Researcher: Which surface of the target does this nanobody cover?

Modeller: The target is a thiol-disulfide isomerase or thioredoxin, and the nanobody covers a mostly helical patch extending to its C-terminal tail. All structures and outcomes here come from computation, and none from experiment.

Researcher: The target sequence is: MQEISNEIYEKDRYLLYIYTPFCGTCSLARSMLDKIESVHQQDIFYEMNASINPTFMQDYKIESVPCLLIKENGEIKDKVYAFRSIGNIYSYLMEYKPELFAKS

The starting nanobody is: EVQLVESGGGLVQPGRSLTLSCAASGFSFSDSLMGWYRQAPGKQRELVAAIVDKRTYYADSVKGRFTISRDNAKNSIYLQMNSLRPEDTALYYCAAKDLDTMRDYWGQGTQVTVSS

Structure prediction before any mutation:
Amino acid sequence: MQEISNEIYEKDRYLLYIYTPFCGTCSLARSMLDKIESVHQQDIFYEMNASINPTFMQDYKIESVPCLLIKENGEIKDKVYAFRSIGNIYSYLMEYKPELFAKS
Amino acid sequence: EVQLVESGGGLVQPGRSLTLSCAASGFSFSDSLMGWYRQAPGKQRELVAAIVDKRTYYADSVKGRFTISRDNAKNSIYLQMNSLRPEDTALYYCAAKDLDTMRDYWGQGTQVTVSS
Repeated sequence: MQEISNEIYEKDRYLLYIYTPFCGTCSLARSMLDKIESVHQQDIFYEMNASINPTFMQDYKIESVPCLLIKENGEIKDKVYAFRSIGNIYSYLMEYKPELFAKS
Repeated sequence: EVQLVESGGGLVQPGRSLTLSCAASGFSFSDSLMGWYRQAPGKQRELVAAIVDKRTYYADSVKGRFTISRDNAKNSIYLQMNSLRPEDTALYYCAAKDLDTMRDYWGQGTQVTVSS
């Protein structure tokens, strides 16, 4: 995963994993996202530490962590708080990042 | 051993329908991402439709004409292809990603030919 930076504003679409250190449920969520990136051999998600980004949390109304924030063309498309399974995460990727599945 | 066996391909006239079937075995079917890919002569293989959990995906070229479905009791997926066009002519492959092992599997393919 790439840490969030100013270059994200050059993207039409991004998926942002929001976490805090020492969070057990965040660790489980991260392991799912890391496994997906390993299989596709690419960075798919950005990451942001909520503890050092309080203004972002307030402005985007992020209610808890872990959160997968899905943003497209400046619009919030989804806030996923229940990661549940790799299959559930793939269901969001099929909708919001279909190019991962376009060719084999 | 994993098997994906496609059936239902054939020669049809434009505007007609076909249903493709894929019977799966040897992996955890209910916890899998399933899909249909196609490859026309001289073209790259492309994703046509996919299903995982409660969500489906369709390529723009087939939206509104094709429907993917899954029957967990029969370990099968289907592709209902309506309003077929000559550009739908391709070898259609069933594909699976076993989300327990993250391994990918492919069927042998079934030919669909849409011609007058």

Numbering runs sequentially along each chain, with no antibody scheme. Each step is compared with the parent, the best design so far. What does K97Y do in the binder's CDR3?

Modeller: K97 rests against target Y90. With tyrosine there, predicted binding is greatly reduced, and the nanobody has no reliable placement. A rigid ring may not fit where the flexible, positive lysine does.

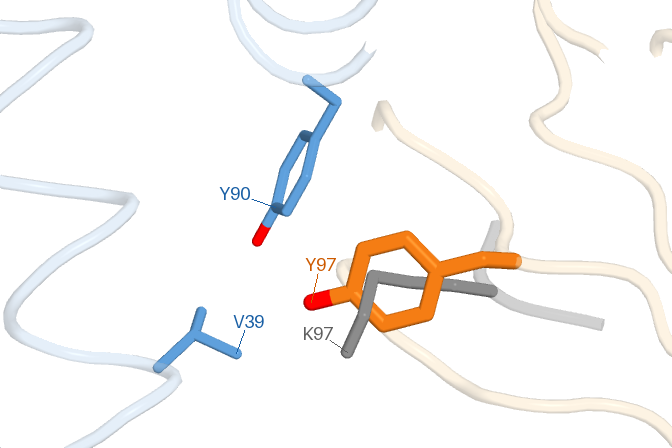
K97Y beside target V39 and Y90, with the old side chain gray, the new one orange and target residues blue. Each close-up shows one of several predicted models, with close polar atoms joined by dashes; the text counts only contacts that most of the models share.

Researcher: And R55Y together with K97Y?

Modeller: R55, in CDR2, hydrogen-bonds to target S91, touches Y92 and forms a salt bridge with E95. The double mutant is expected to be a much weaker binder, with no dependable pose. K97Y alone already does that, so this says little about R55Y.

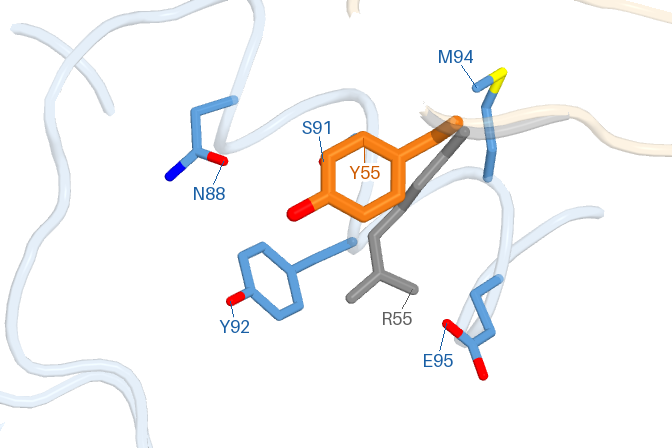
R55Y laid onto the parent's pose, near target S91, Y92 and E95.

Researcher: What about L33A in CDR1?

Modeller: L33 lies against target Y90, M94 and F101. The modelled interface deteriorates. Alanine only grazes M94, and although binder A50 now meets that methionine, binder M102 loses target K35. A methyl group is probably too small to cover this hydrophobic patch.

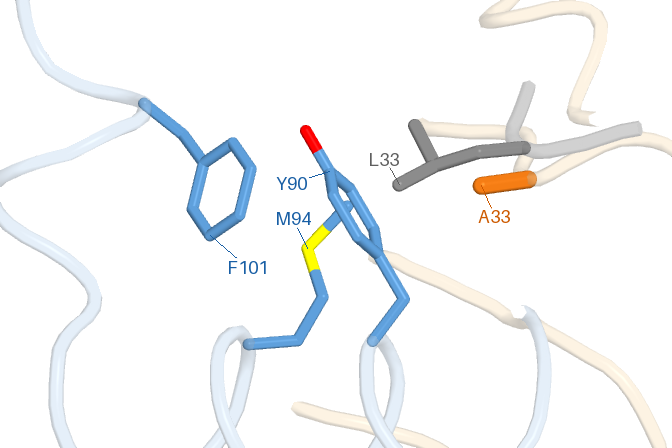
L33A with target Y90, M94 and F101.

Researcher: What happens with V52Q and L99M?

Modeller: V52, in CDR2, sits on target G87, S91 and M94, while L99, in CDR3, touches Y90. Predicted binding falls sharply. No trustworthy pose emerges, and this step cannot separate the two mutations.

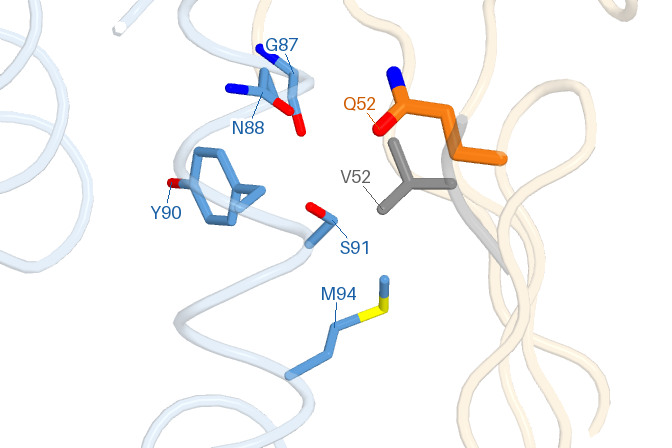
V52Q among target G87, Y90, S91 and M94.

Researcher: And L99G?

Modeller: This removes the side chain that meets target Y90. The modelled interface deteriorates severely, leaving the placement uncertain. Lost hydrophobic contact and a floppier CDR3 are both plausible causes.

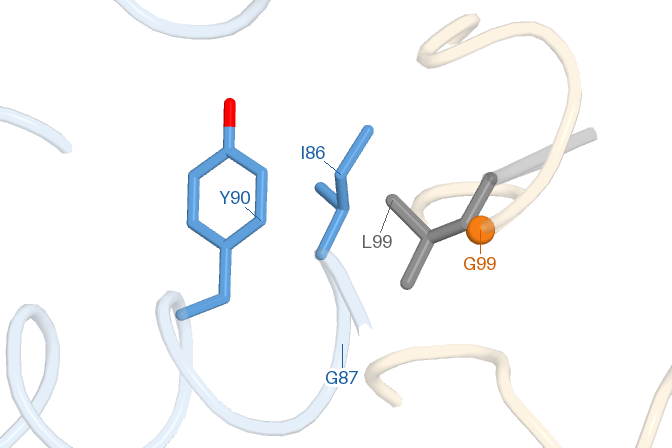
L99G near target I86, G87 and Y90.

Researcher: What does V52Q do alone?

Modeller: It replaces the valine over target G87, S91 and M94 with a longer, polar residue. Predicted binding is reduced, again without a reliable pose. Glutamine may be hard to accommodate so close to the helix. The loss is smaller than with L99M included, suggesting that methionine adds its own cost.

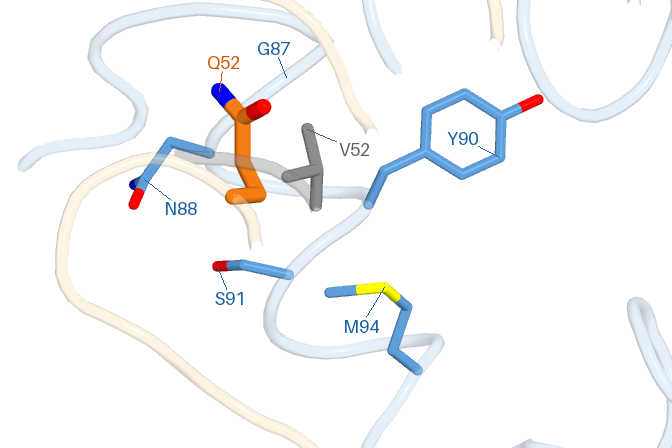
V52Q with target G87, N88, S91 and M94.

Researcher: How about I51R with D53P?

Modeller: Both are in CDR2, where I51 just brushes target M94 and D53 brushes N88. This variant is expected to be a far weaker binder, and it cannot be placed with confidence. Arginine might disturb the nanobody's core, or proline might distort the loop.

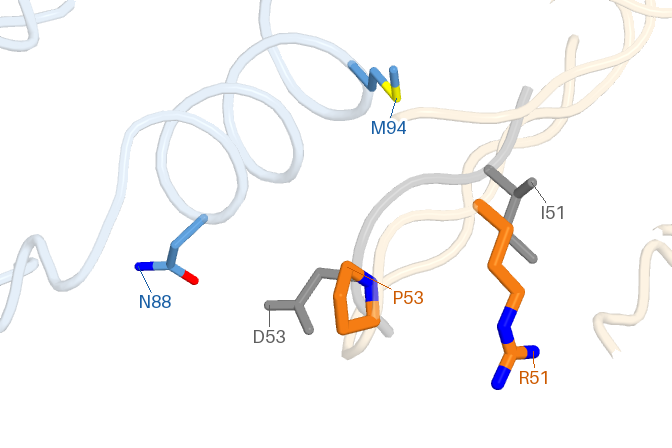
I51R and D53P with target N88 and M94.

Researcher: And D53L?

Modeller: The aspartate makes only glancing contact with target N88. With leucine, predicted binding is improved. L53 settles against target G87 and N88, probably because a nonpolar side chain can lie on the helix without the cost of stripping water from a charge. This becomes the parent.

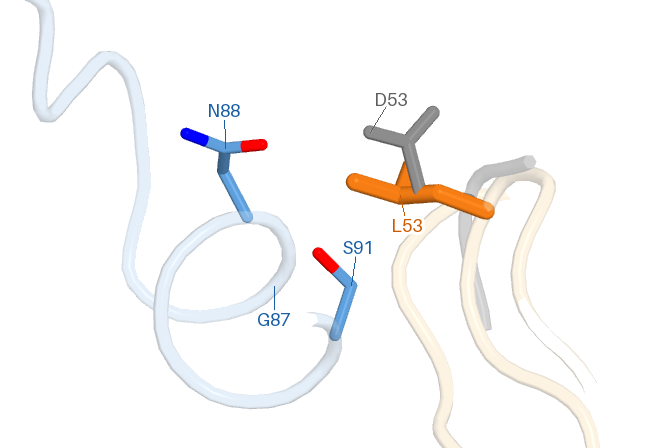
D53L beside target G87, N88 and S91.

Researcher: On that parent, what do Y57F and L99Y do?

Modeller: Y57, in CDR2, covers target M94 and P98, and L99 meets Y90. The modelled interface deteriorates. F57 keeps the same partners and Y99 reaches target I86, G87 and Y90, but binder M102 loses Y90. The larger ring may crowd CDR3, though the missing hydroxyl at 57 could also matter.

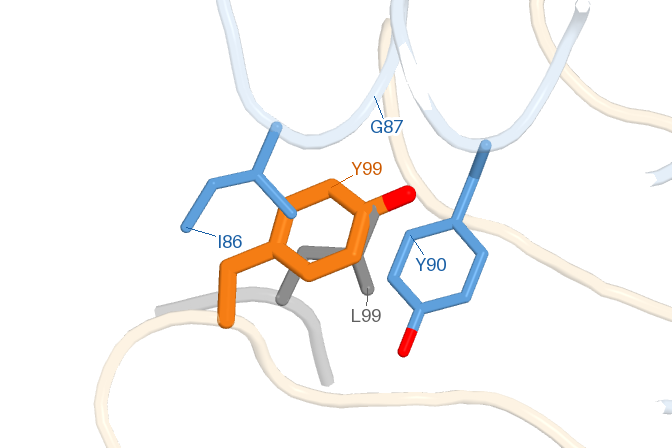
L99Y with target I86, G87 and Y90.

Researcher: What about R55Q with D100R?

Modeller: R55 touches target S91 and Y92 and pairs with E95, while D100, in CDR3, hardly reaches K35. Predicted binding is essentially unchanged, so the parent stays. Q55 lies against target S91, M94 and E95, and R100 finds no lasting partner. The salt bridge seems dispensable, unless the mutations offset each other.

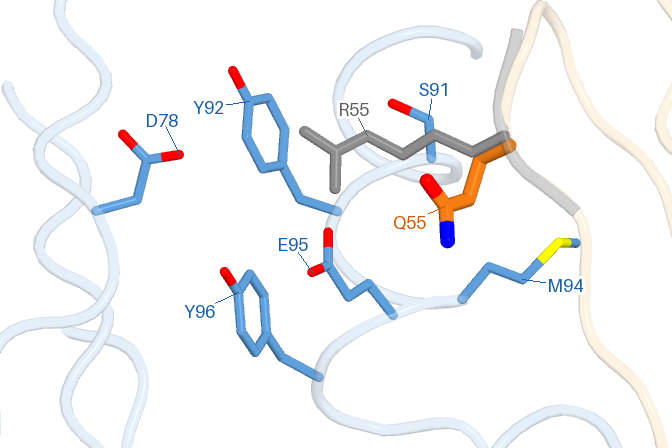
R55Q near target S91, Y92, M94 and E95.

Researcher: And L33Y?

Modeller: The leucine contacts target Y90, M94 and F101. The modelled interface is about as good as before, and the mutation is not kept. Y33 retains M94 and F101 but not Y90. Taken with alanine, this suggests the position needs bulk but tolerates different shapes.

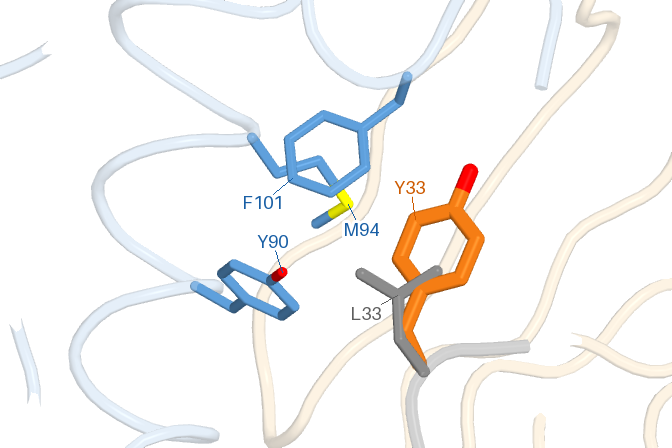
L33Y against target Y90, M94 and F101.

Researcher: What follows from R55T and K97R together?

Modeller: R55 has its contacts with target S91, Y92 and E95, and K97 leans on Y90. Predicted binding is greatly improved, and both mutations join D53L in the parent. T55 sits against target S91 and M94, while R97 touches V39 and Y90 and hydrogen-bonds to H40 and Y90. Arginine's branched polar tip plausibly ties the binder to both helices, but neither mutation is tested alone, so the credit belongs to the pair.

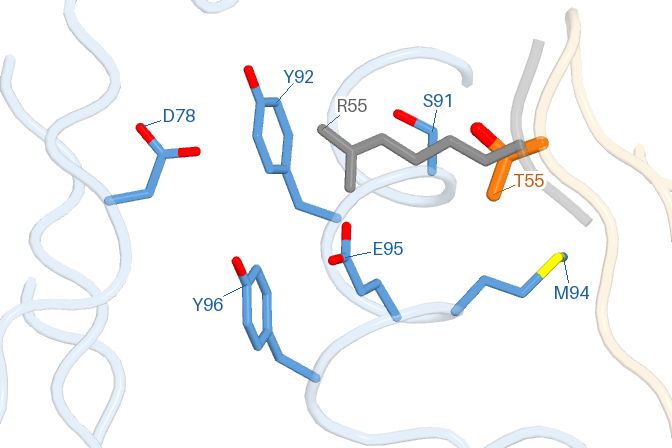
R55T near target S91, Y92, M94 and E95.

Researcher: What does V52I do?

Modeller: In this parent, V52 nestles among target G87, Y90, S91 and M94. The isoleucine variant is expected to be a weaker binder. It keeps those partners, but binder L33 loses target Y90 and binder R97 loses V39. The extra carbon may nudge the binder out of a close fit.

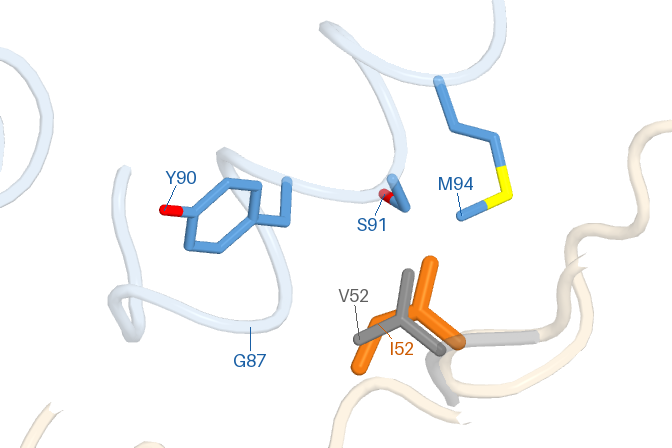
V52I among target G87, Y90, S91 and M94.

Researcher: And M102Y in CDR3?

Modeller: M102 fits against target K35, I36, V39 and I86. The modelled interface deteriorates greatly. Tyrosine keeps all but I36, while binder R97 loses target V39 and binder L99 loses I86. Flexible methionine probably follows a recess that a stiff ring cannot.

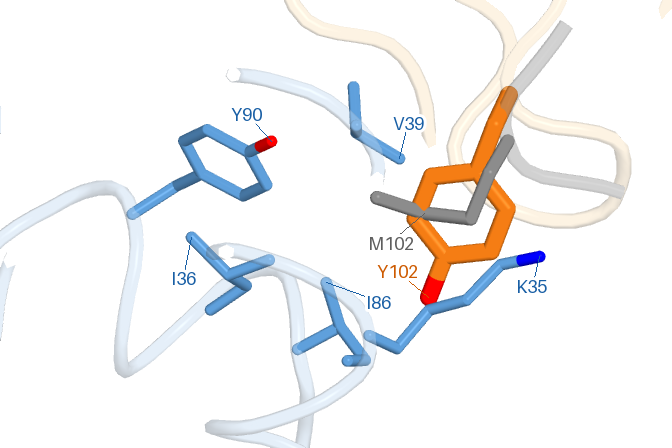
M102Y with target K35, I36, V39 and I86.

Researcher: What about R97W?

Modeller: R97 contacts target V39 and hydrogen-bonds to H40 and Y90. Predicted binding is greatly reduced, with no credible pose. Like tyrosine earlier, tryptophan probably lacks the slender shape and charged tip that suit this site.

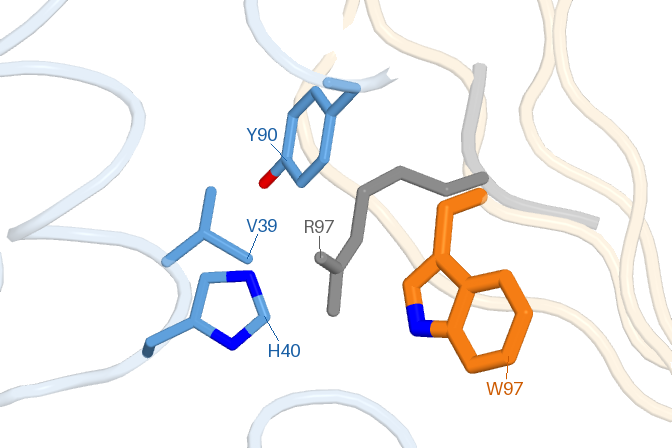
R97W beside target V39, H40 and Y90.

Researcher: And A50V in CDR2?

Modeller: A50 touches target M94. The modelled interface improves, and the mutation is carried forward. Valine reaches both M94 and F101, and the binder's framework L47 gains target A102. The added methyl groups likely fill spare room over the hydrophobic patch.

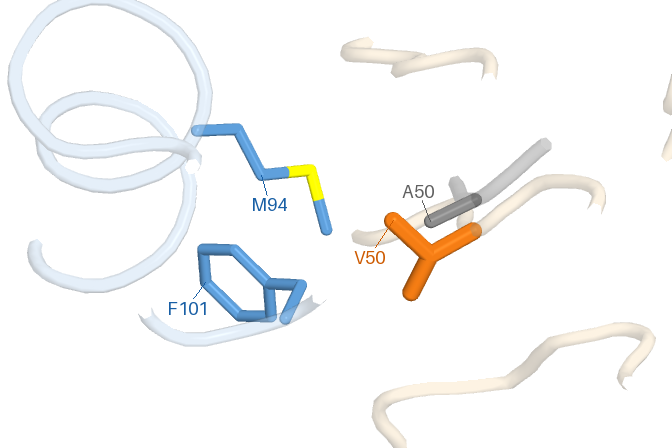
A50V with target M94 and F101.

Researcher: What do L53Y and L99H do together?

Modeller: L53 lies on target G87 and N88, and L99 on I86 and Y90. The result is expected to be a much weaker binder. Its placement is too uncertain for contacts to explain the loss, though either ring may fit less well than leucine.

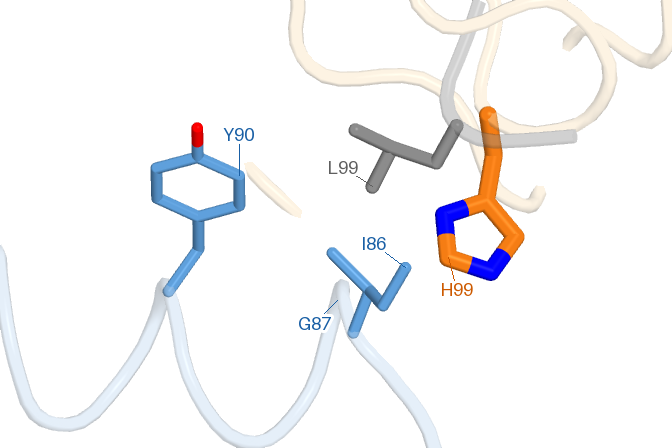
L99H laid onto the parent's pose, near target I86, G87 and Y90.

Researcher: Which design is best overall?

Modeller: The one carrying A50V, D53L, R55T and K97R. Its interface is modelled with confidence, and its predicted binding is greatly improved over the start.

Its sequence is: EVQLVESGGGLVQPGRSLTLSCAASGFSFSDSLMGWYRQAPGKQRELVAVIVLKTTYYADSVKGRFTISRDNAKNSIYLQMNSLRPEDTALYYCAARDLDTMRDYWGQGTQVTVSS

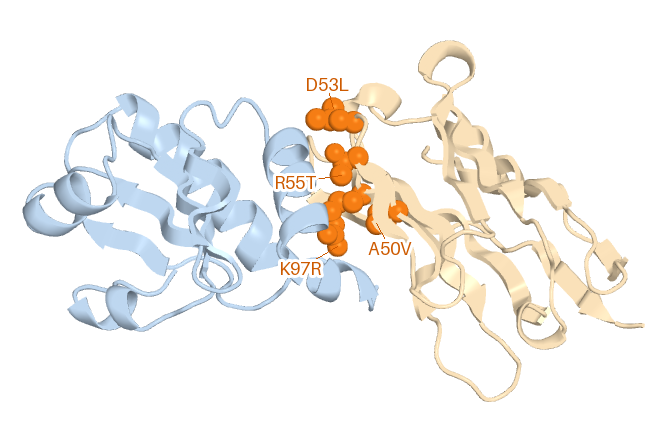
The whole final complex, with the target pale blue, the binder pale orange and side chains that differ from the start as orange spheres.

Researcher: What does this target want from a binder?

Modeller: The predictions favor closely fitted, mostly nonpolar coverage of the target from G87 to F101. In the binder, that means valines at 50 and 52, leucine at 53, and a bulky residue such as leucine or tyrosine at 33. In CDR3, they favor leucine at 99 against target I86 and Y90, and flexible methionine at 102 against K35, V39 and I86. Arginine at 97, hydrogen-bonding to target H40 and Y90, is favored together with threonine at 55, with no need for a salt bridge to E95.

Binder Y57 covers target M94 and P98. The framework contributes too, though it is never varied: Y37 hydrogen-bonds to the backbone of target F101, L47 meets F101 and A102, and W106 meets S104.

The predictions argue against aromatic rings at binder positions 97 and 102, growth beyond valine at 52, and trimming 33 to alanine or 99 to glycine. Rings at 53 and 99, and I51R with D53P, also look unfavorable, though that evidence comes only from paired mutations.